Scientist: The target is a cupin domain-containing protein from Streptomyces.

Target sequence: MLPGFSVTSAHDVQATTLNGGLITVKTIKEATPQDPSVIQEYFMAPGADAGEDPHHEVEILYILEGDFHDGEQVWPAGSVISGQPGSVHYPSSASGCRFLAVFPNGMGEAA

Starting minibinder: EKLYSKKKVKFSKKEKRRIARELRKIKKRVLKKYKDELTEEEYKILDRNMRKVIRAIKNGRVNSGYFMAARMETPKKRKVMADFVQEIEKQ

The predicted pose of the binder on its target:
């Protein structure tokens, strides 16, 4: 391993399943004192519905596969969605999707 | 596909009170299950976030909480919140 570098494979991360198994989340990069950023990989099976999803920190989504419904419209693979602190969306996916969620400043537990 | 409306169930005042009461029982049960594993600060944070989930659900966002649970800052808090939302699903 090169000095100053760390590597985590998503294959080695234990998933949490939610929404009756329709939502799978892996936290690939945890916050550390040196680097507060967090990276999660989300999988939403067809029919997944996460309800209300408020944000307390900047969140950047990169839709890797499928279609992400935000409560108003659908965003396809290749979309990058930037959410400011205080924003809310209502994620679901009729057809399924997979995306990364990046929190450059950490996730900030819901205040 | 045209998806302009946000899914929201309208509950009567009586239904909101019933829902909140039922979900508070689940919150108490889950927090008790993990109490010996939690610091006082962790307990307070989990309690606060569970109350936010209950508020969203009683106000009509009935599938709320999954991403809130995933975004707790530590693996332990994520586990406890995941258990909470999974218990809600069983109801």
């Amino acid at each position: 391993m090169l000095p100053g570098f760390s590597v985590t494979s998503a294959h080695d991360v234990q998933a949490t399943t939610l929404n009756g198994g329709l939502i799978t989340v892996k936290t690939i990069k945890e916050a550390t004192p040196q680097d507060p950023s967090v990276i999660q990989e989300y999988f939403m099976a067809p029919g997944a519905d996460a309800g209300e999803d408020p944000h307390h920190e900047v969140e950047i989504l990169y839709i890797l596969e499928g279609d992400f419904h935000d409560g108003e419209q659908v965003w396809p693979a290749g979309s990058v969605i930037s959410g400011q602190p205080g924003s809310v969306h209502y994620p679901s996916s009729a057809s399924g999707c997979r995306f990364l969620a990046v929190f450059p400043n950490g996730m900030g537990e819901a205040a | 596909e045209k998806l302009y409306s946000k899914k929201k169930v309208k509950f009567s005042k009586k239904e909101k009170r019933r829902i909140a009461r039922e979900l508070r029982k689940i919150k108490k049960r889950v927090l008790k299950k993990y109490k010996d594993e939690l610091t006082e600060e962790e307990y307070k944070i989990l309690d606060r976030n569970m109350r936010k989930v209950i508020r969203a659900i009683k106000n009509g966002r009935v599938n709320s909480g999954y991403f809130m649970a995933a975004r707790m800052e530590t693996p332990k808090k994520r586990k406890v919140m995941a258990d909470f939302v999974q218990e809600i699903e069983k109801q």

Colleague: Every structure and binding effect here is a model's prediction, not an experimental finding.

Scientist: With R71->P in the binder, is binding stronger or weaker?

Colleague: Much weaker, by prediction. R71, on helix 3, forms salt bridges with target D53 and E59, hydrogen-bonds to H55 and the P54 backbone, and lies against F103 and M107. With proline, the binder has no reliable placement. Losing the charge and distorting the helix may both contribute. The starting design remains the parent sequence, on which the next step builds.

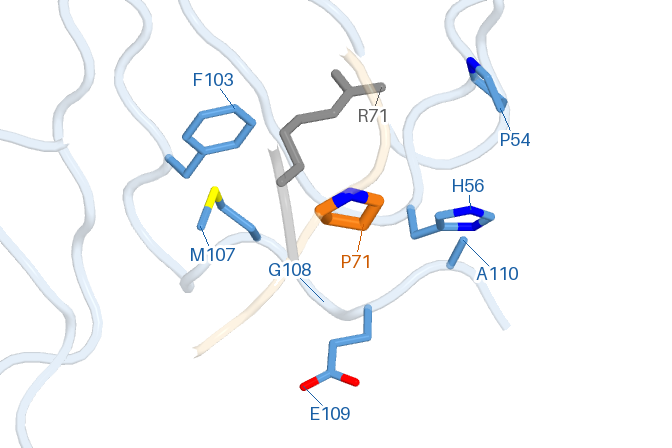
R71->P laid onto the earlier pose near target P54, F103 and M107, with the old side chain gray, the new one orange and target residues blue. Throughout, dashed lines are the polar contacts of just the one model drawn; the discussion ignores those that don't recur across predictions.

Scientist: Does E89->L leave binding unchanged?

Colleague: No, predicted binding drops sharply. E89, on helix 4, hydrogen-bonds to the backbone of target N19 and G20. A leucine side chain cannot, which may explain why no convincing complex emerges. E89 stays.

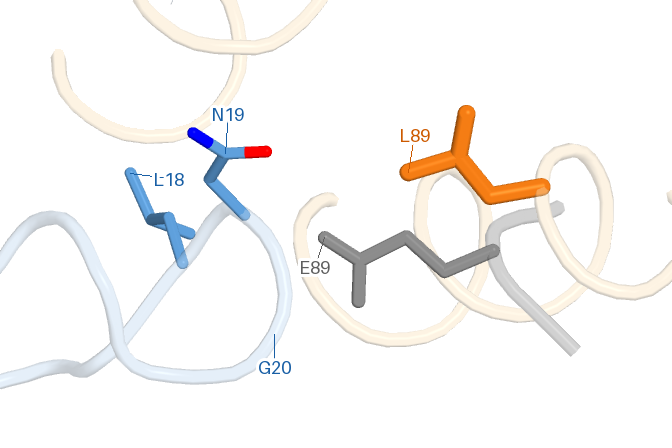
E89->L beside target L18, N19 and G20.

Scientist: If we introduce K6->Y + A56->G + A82->L, should we expect improvement?

Colleague: No, expect a decline. Loop residue Y6 gains contact with target Y90, and L82 on helix 4 rests against target T16 and L18, which alanine only grazes. But G56 on helix 2 gives up contact with target E52, and binder S64 loses its hydrogen bond to that residue. Glycine may also loosen the helix, though no single replacement can be blamed. None is kept.

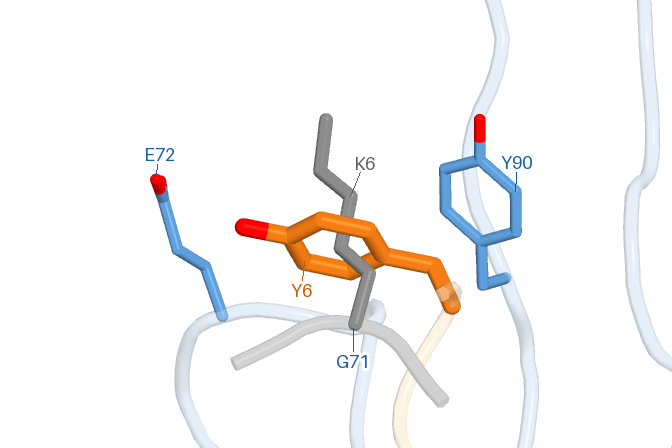
K6->Y near target G71, E72 and Y90.

Scientist: Any binding penalty from E73->R?

Colleague: None; it's a predicted bonus. Loop residue E73 hydrogen-bonds to the backbone of target G108 and E109, but puts its negative charge close to that of E109. Arginine lies against target M107 and A111, and binder I45, M72 and K77 also gain contact with A111. Relieving the repulsion plausibly outweighs the hydrogen bonds lost, including those from binder K52. This becomes the parent sequence.

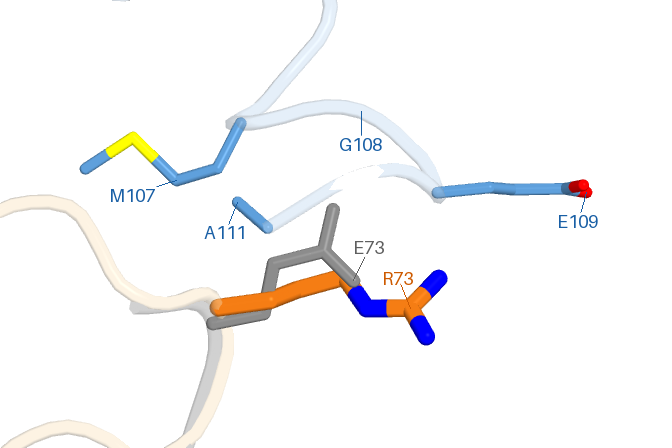
E73->R beside target M107, G108, E109 and A111.

Scientist: Could R71->L boost affinity for the target?

Colleague: No, it is expected to reduce binding. Leucine preserves the packing against target F103 and M107 but forfeits the salt bridges to D53 and E59. Hydrophobic contact alone seems a poor substitute beside these acids, so R71 stays.

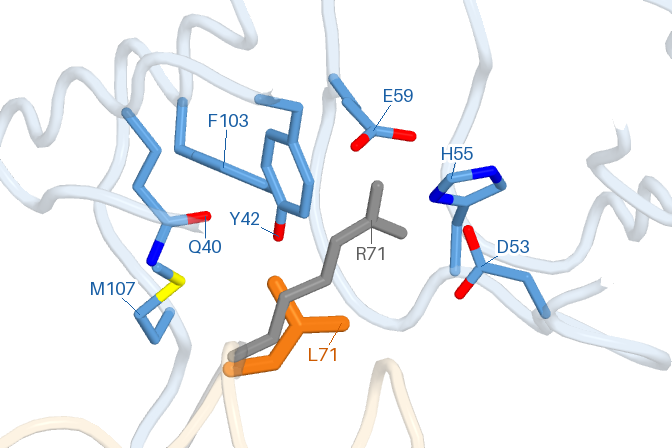
R71->L among target D53, E59, F103 and M107.

Scientist: Stronger or weaker with R61->K + S64->A + R71->E?

Colleague: Far weaker in the prediction, with no dependable pose. In the parent sequence, loop residue R61 touches target E52 and Y90, and S64 hydrogen-bonds to the E52 backbone. Alanine removes the serine hydroxyl, while E71 would face target D53 and E59 with a like charge. That repulsion is a plausible cause, but this step doesn't isolate it. All three are dropped.

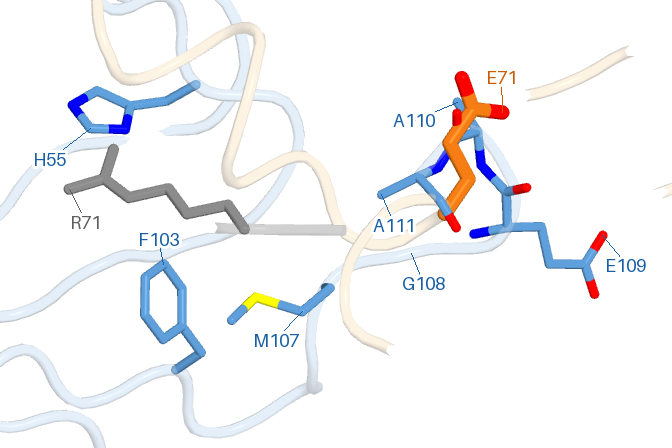
R71->E laid onto the earlier pose near target H55, F103 and M107.

Scientist: Does V62->P leave binding unchanged?

Colleague: Yes, predicted binding is about the same. Neither residue makes lasting contact with the target from this loop position. Nearby, binder R61 trades contact with target Y90 for a salt bridge to E52. The loop seems to tolerate proline, but the parent sequence keeps valine.

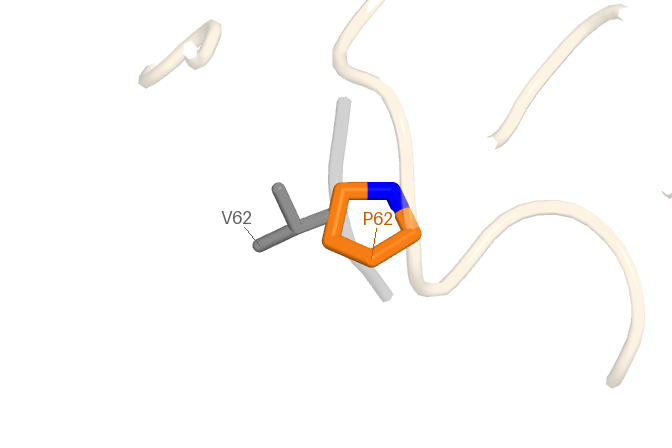
V62->P, with no target residue close enough to draw.

Scientist: Should we expect S5->D + F67->R + A70->T to improve the binder?

Colleague: No, expect weaker binding. F67 on helix 3 nestles among target I23, Y42, M44, A50, D53, P91 and F99, a largely hydrophobic pocket. Arginine instead touches target P54 and hydrogen-bonds to the E52 backbone, and the binder shifts. T70 retains alanine's contacts with target V25 and Q40 and hydrogen-bonds to Y42, while loop position 5 loses a faint contact with target D49. Vacating the pocket probably hurts, though the effects can't be separated. None carries forward.

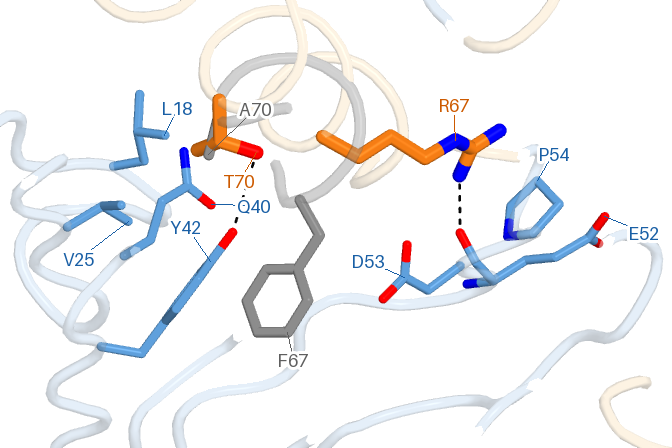
F67->R + A70->T near target V25, Q40, Y42, E52 and P54.

Scientist: Any penalty from N63->R?

Colleague: Yes, a predicted penalty. This loop residue exchanges a hydrogen bond to target D49 for a salt bridge, which sounds attractive. But binder I45, A56 and R61 lose their packing against target A111, E52 and Y90, respectively. Accommodating the longer side chain may disturb the fit elsewhere. N63 stays.

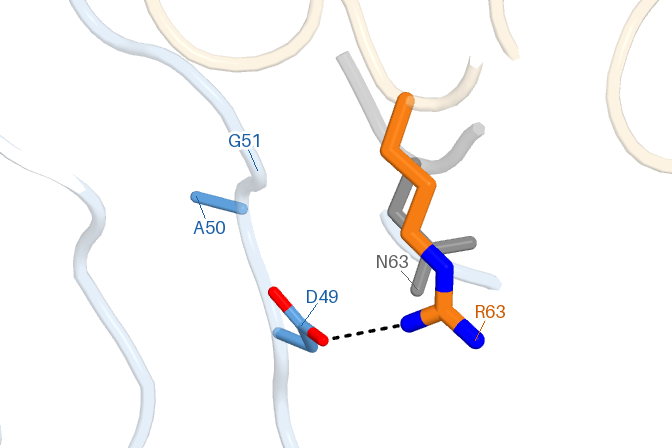
N63->R beside target D49, A50 and G51.

Scientist: Could R71->K boost affinity?

Colleague: Yes, it is predicted to boost binding. Lysine keeps the salt bridges to target D53 and E59 and the packing against F103 and M107. It also recovers hydrogen bonds to target H55 and the P54 backbone, which arginine makes in the starting design but lacks in the parent sequence. Its smaller charged group may fit here more easily. K71 joins R73 in the new parent sequence.

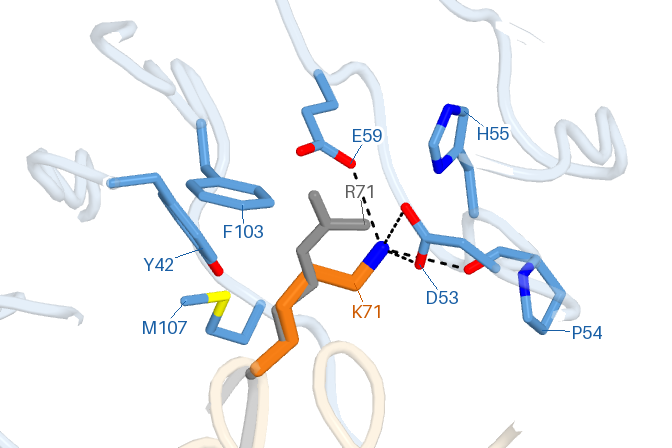
R71->K among target D53, P54, H55 and E59.

Scientist: Pick the word for binding with Q86->N: stronger or weaker?

Colleague: Neither; it is computed to be about equal. Q86 on helix 4 only brushes target T17 and L18, whereas the shorter asparagine hydrogen-bonds to the T17 backbone and rests against L18. Binder K71 loses its bond to target H55, perhaps offsetting that gain. The replacement isn't adopted in this step.

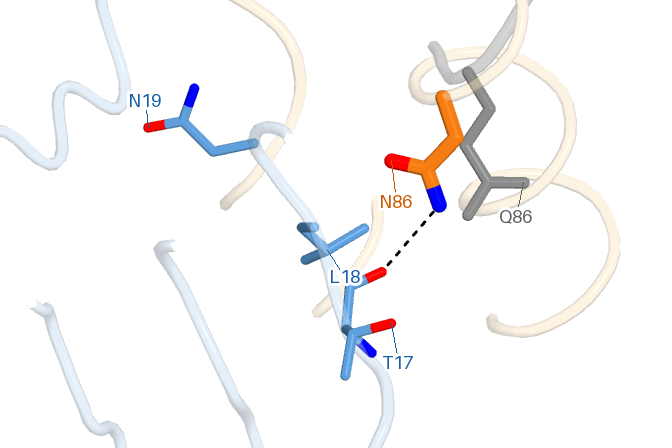
Q86->N beside target T17, L18 and N19.

Scientist: Does S64->Q + R73->F + P75->Y leave binding unchanged?

Colleague: No, modelled binding falls steeply, and the binder's placement becomes uncertain. In the parent sequence, S64 bonds to the backbone of target E52, and R73 now has a salt bridge to target E109 and a hydrogen bond to the G108 backbone. Phenylalanine's side chain can supply neither. Glutamine adds bulk at 64, as does tyrosine on helix 4, where P75 just grazes target E30. Any of these could matter, and none is kept.

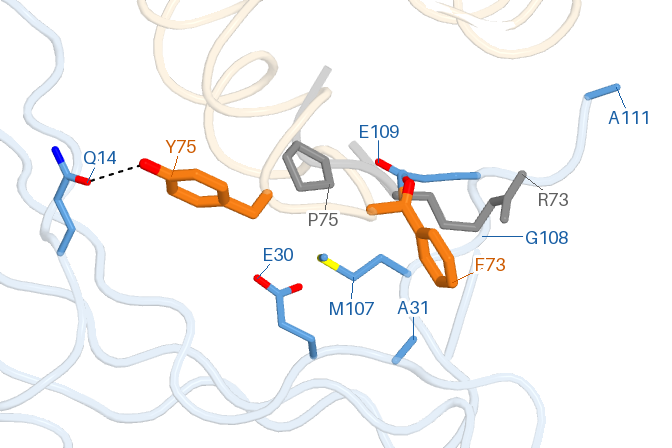
R73->F + P75->Y near target E30, M107, G108, E109 and A111.

Scientist: If we introduce E89->Q, should the binder improve?

Colleague: No, expect no meaningful change. Glutamine gives up the hydrogen bond to the backbone of target G20 and lies against N19. Set beside the leucine result, this suggests that polarity matters more here than negative charge. E89 stays.

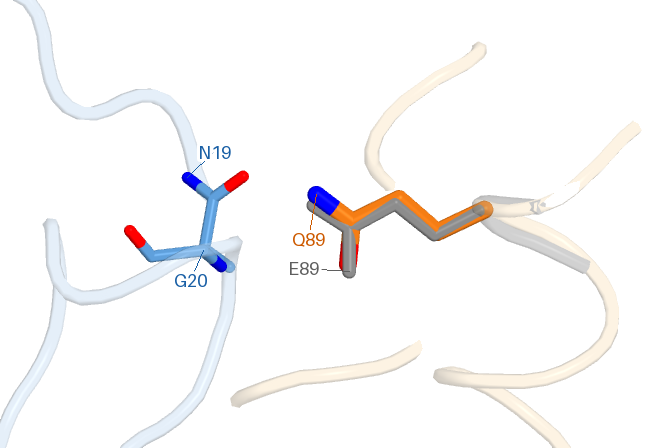
E89->Q beside target N19 and G20.

Scientist: Is there a binding penalty from R61->M?

Colleague: None predicted, and no bonus either. Methionine covers target E52 and Y90 as arginine does, and also reaches G51. This position seems to need a long side chain for packing more than it needs a charge. The parent sequence retains R61.

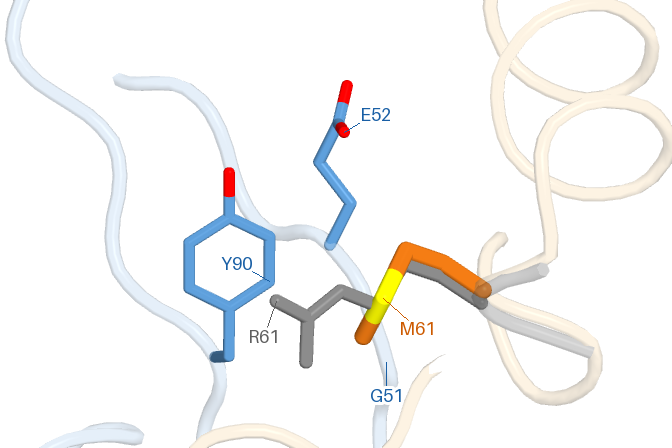
R61->M beside target G51, E52 and Y90.

Scientist: Could K2->A + V62->P + Q86->N raise affinity?

Colleague: Yes, stronger binding is expected. N86 hydrogen-bonds to the backbone of target T17, while binder R78 and E89 regain contact with target T27 and N19, respectively. Loop positions 2 and 62 have no lasting target contact before or after. V62->P and Q86->N each look neutral in their separate steps, and K2->A has no step of its own, so none can take the credit. The contacts don't explain the gain. All three enter the parent sequence.

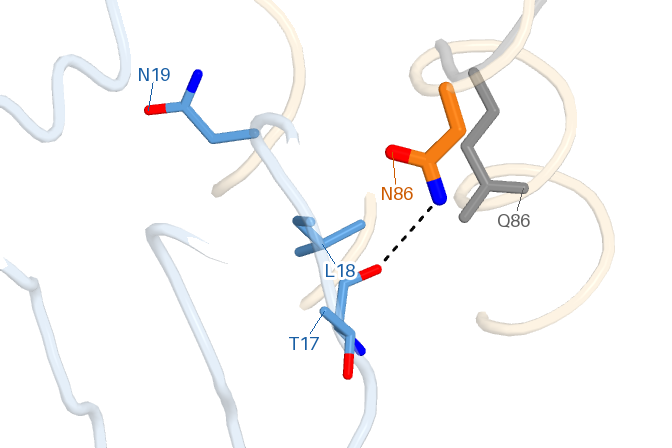
Q86->N near target T17, L18 and N19.

Scientist: And with K71->R, stronger or weaker?

Colleague: Weaker, by prediction. Arginine keeps the salt bridges and hydrophobic packing but loses the hydrogen bonds to target P54 and H55, and binder M68 loses contact with target E52 and P54. This supports the idea that lysine fits better, at least alongside R73. K71 stays.

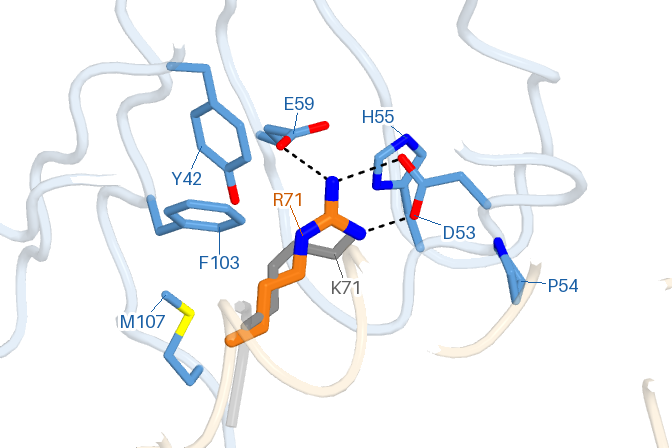
K71->R among target D53, P54, H55 and E59.

Scientist: Which design comes out best overall?

Colleague: The one carrying K2->A + V62->P + R71->K + E73->R + Q86->N. It is predicted to bind far better than the starting design, and its interface is modelled with confidence.

Final sequence: EALYSKKKVKFSKKEKRRIARELRKIKKRVLKKYKDELTEEEYKILDRNMRKVIRAIKNGRPNSGYFMAAKMRTPKKRKVMADFVNEIEKQ

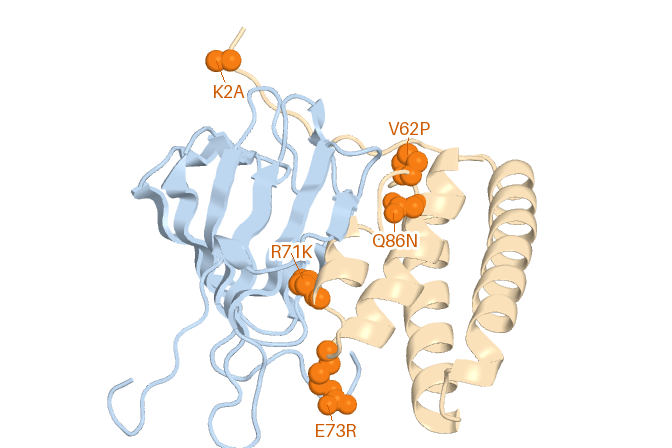
The whole final complex, with the target pale blue, the binder pale orange and side chains that differ from the start as orange spheres.

Scientist: What does this target want from a binder?

Colleague: The predictions favor an interface centered on binder helix 3. There, F67 fills the hydrophobic pocket, flanked by Y66, M68 and A70, and a positive charge at 71, preferably lysine, meets target D53 and E59. At binder position 73 they favor arginine over glutamate, next to the target's tail and its acidic E109.

Around that center, they favor keeping the binder's small polar N63 and S64 against target D49 and E52, a long side chain such as arginine or methionine at 61, and glutamate or glutamine at 89 beside target N19 and G20. Either asparagine or glutamine serves at 86.

They argue against proline or leucine at 71, leucine at 89 and arginine at 63. Glutamate at 71, arginine at 67, glycine at 56 and phenylalanine at 73 also look unfavorable, though the evidence comes only from combined replacements. A new salt bridge or packing contact does not by itself improve predicted binding, so weigh it against what the rest of the interface gives up.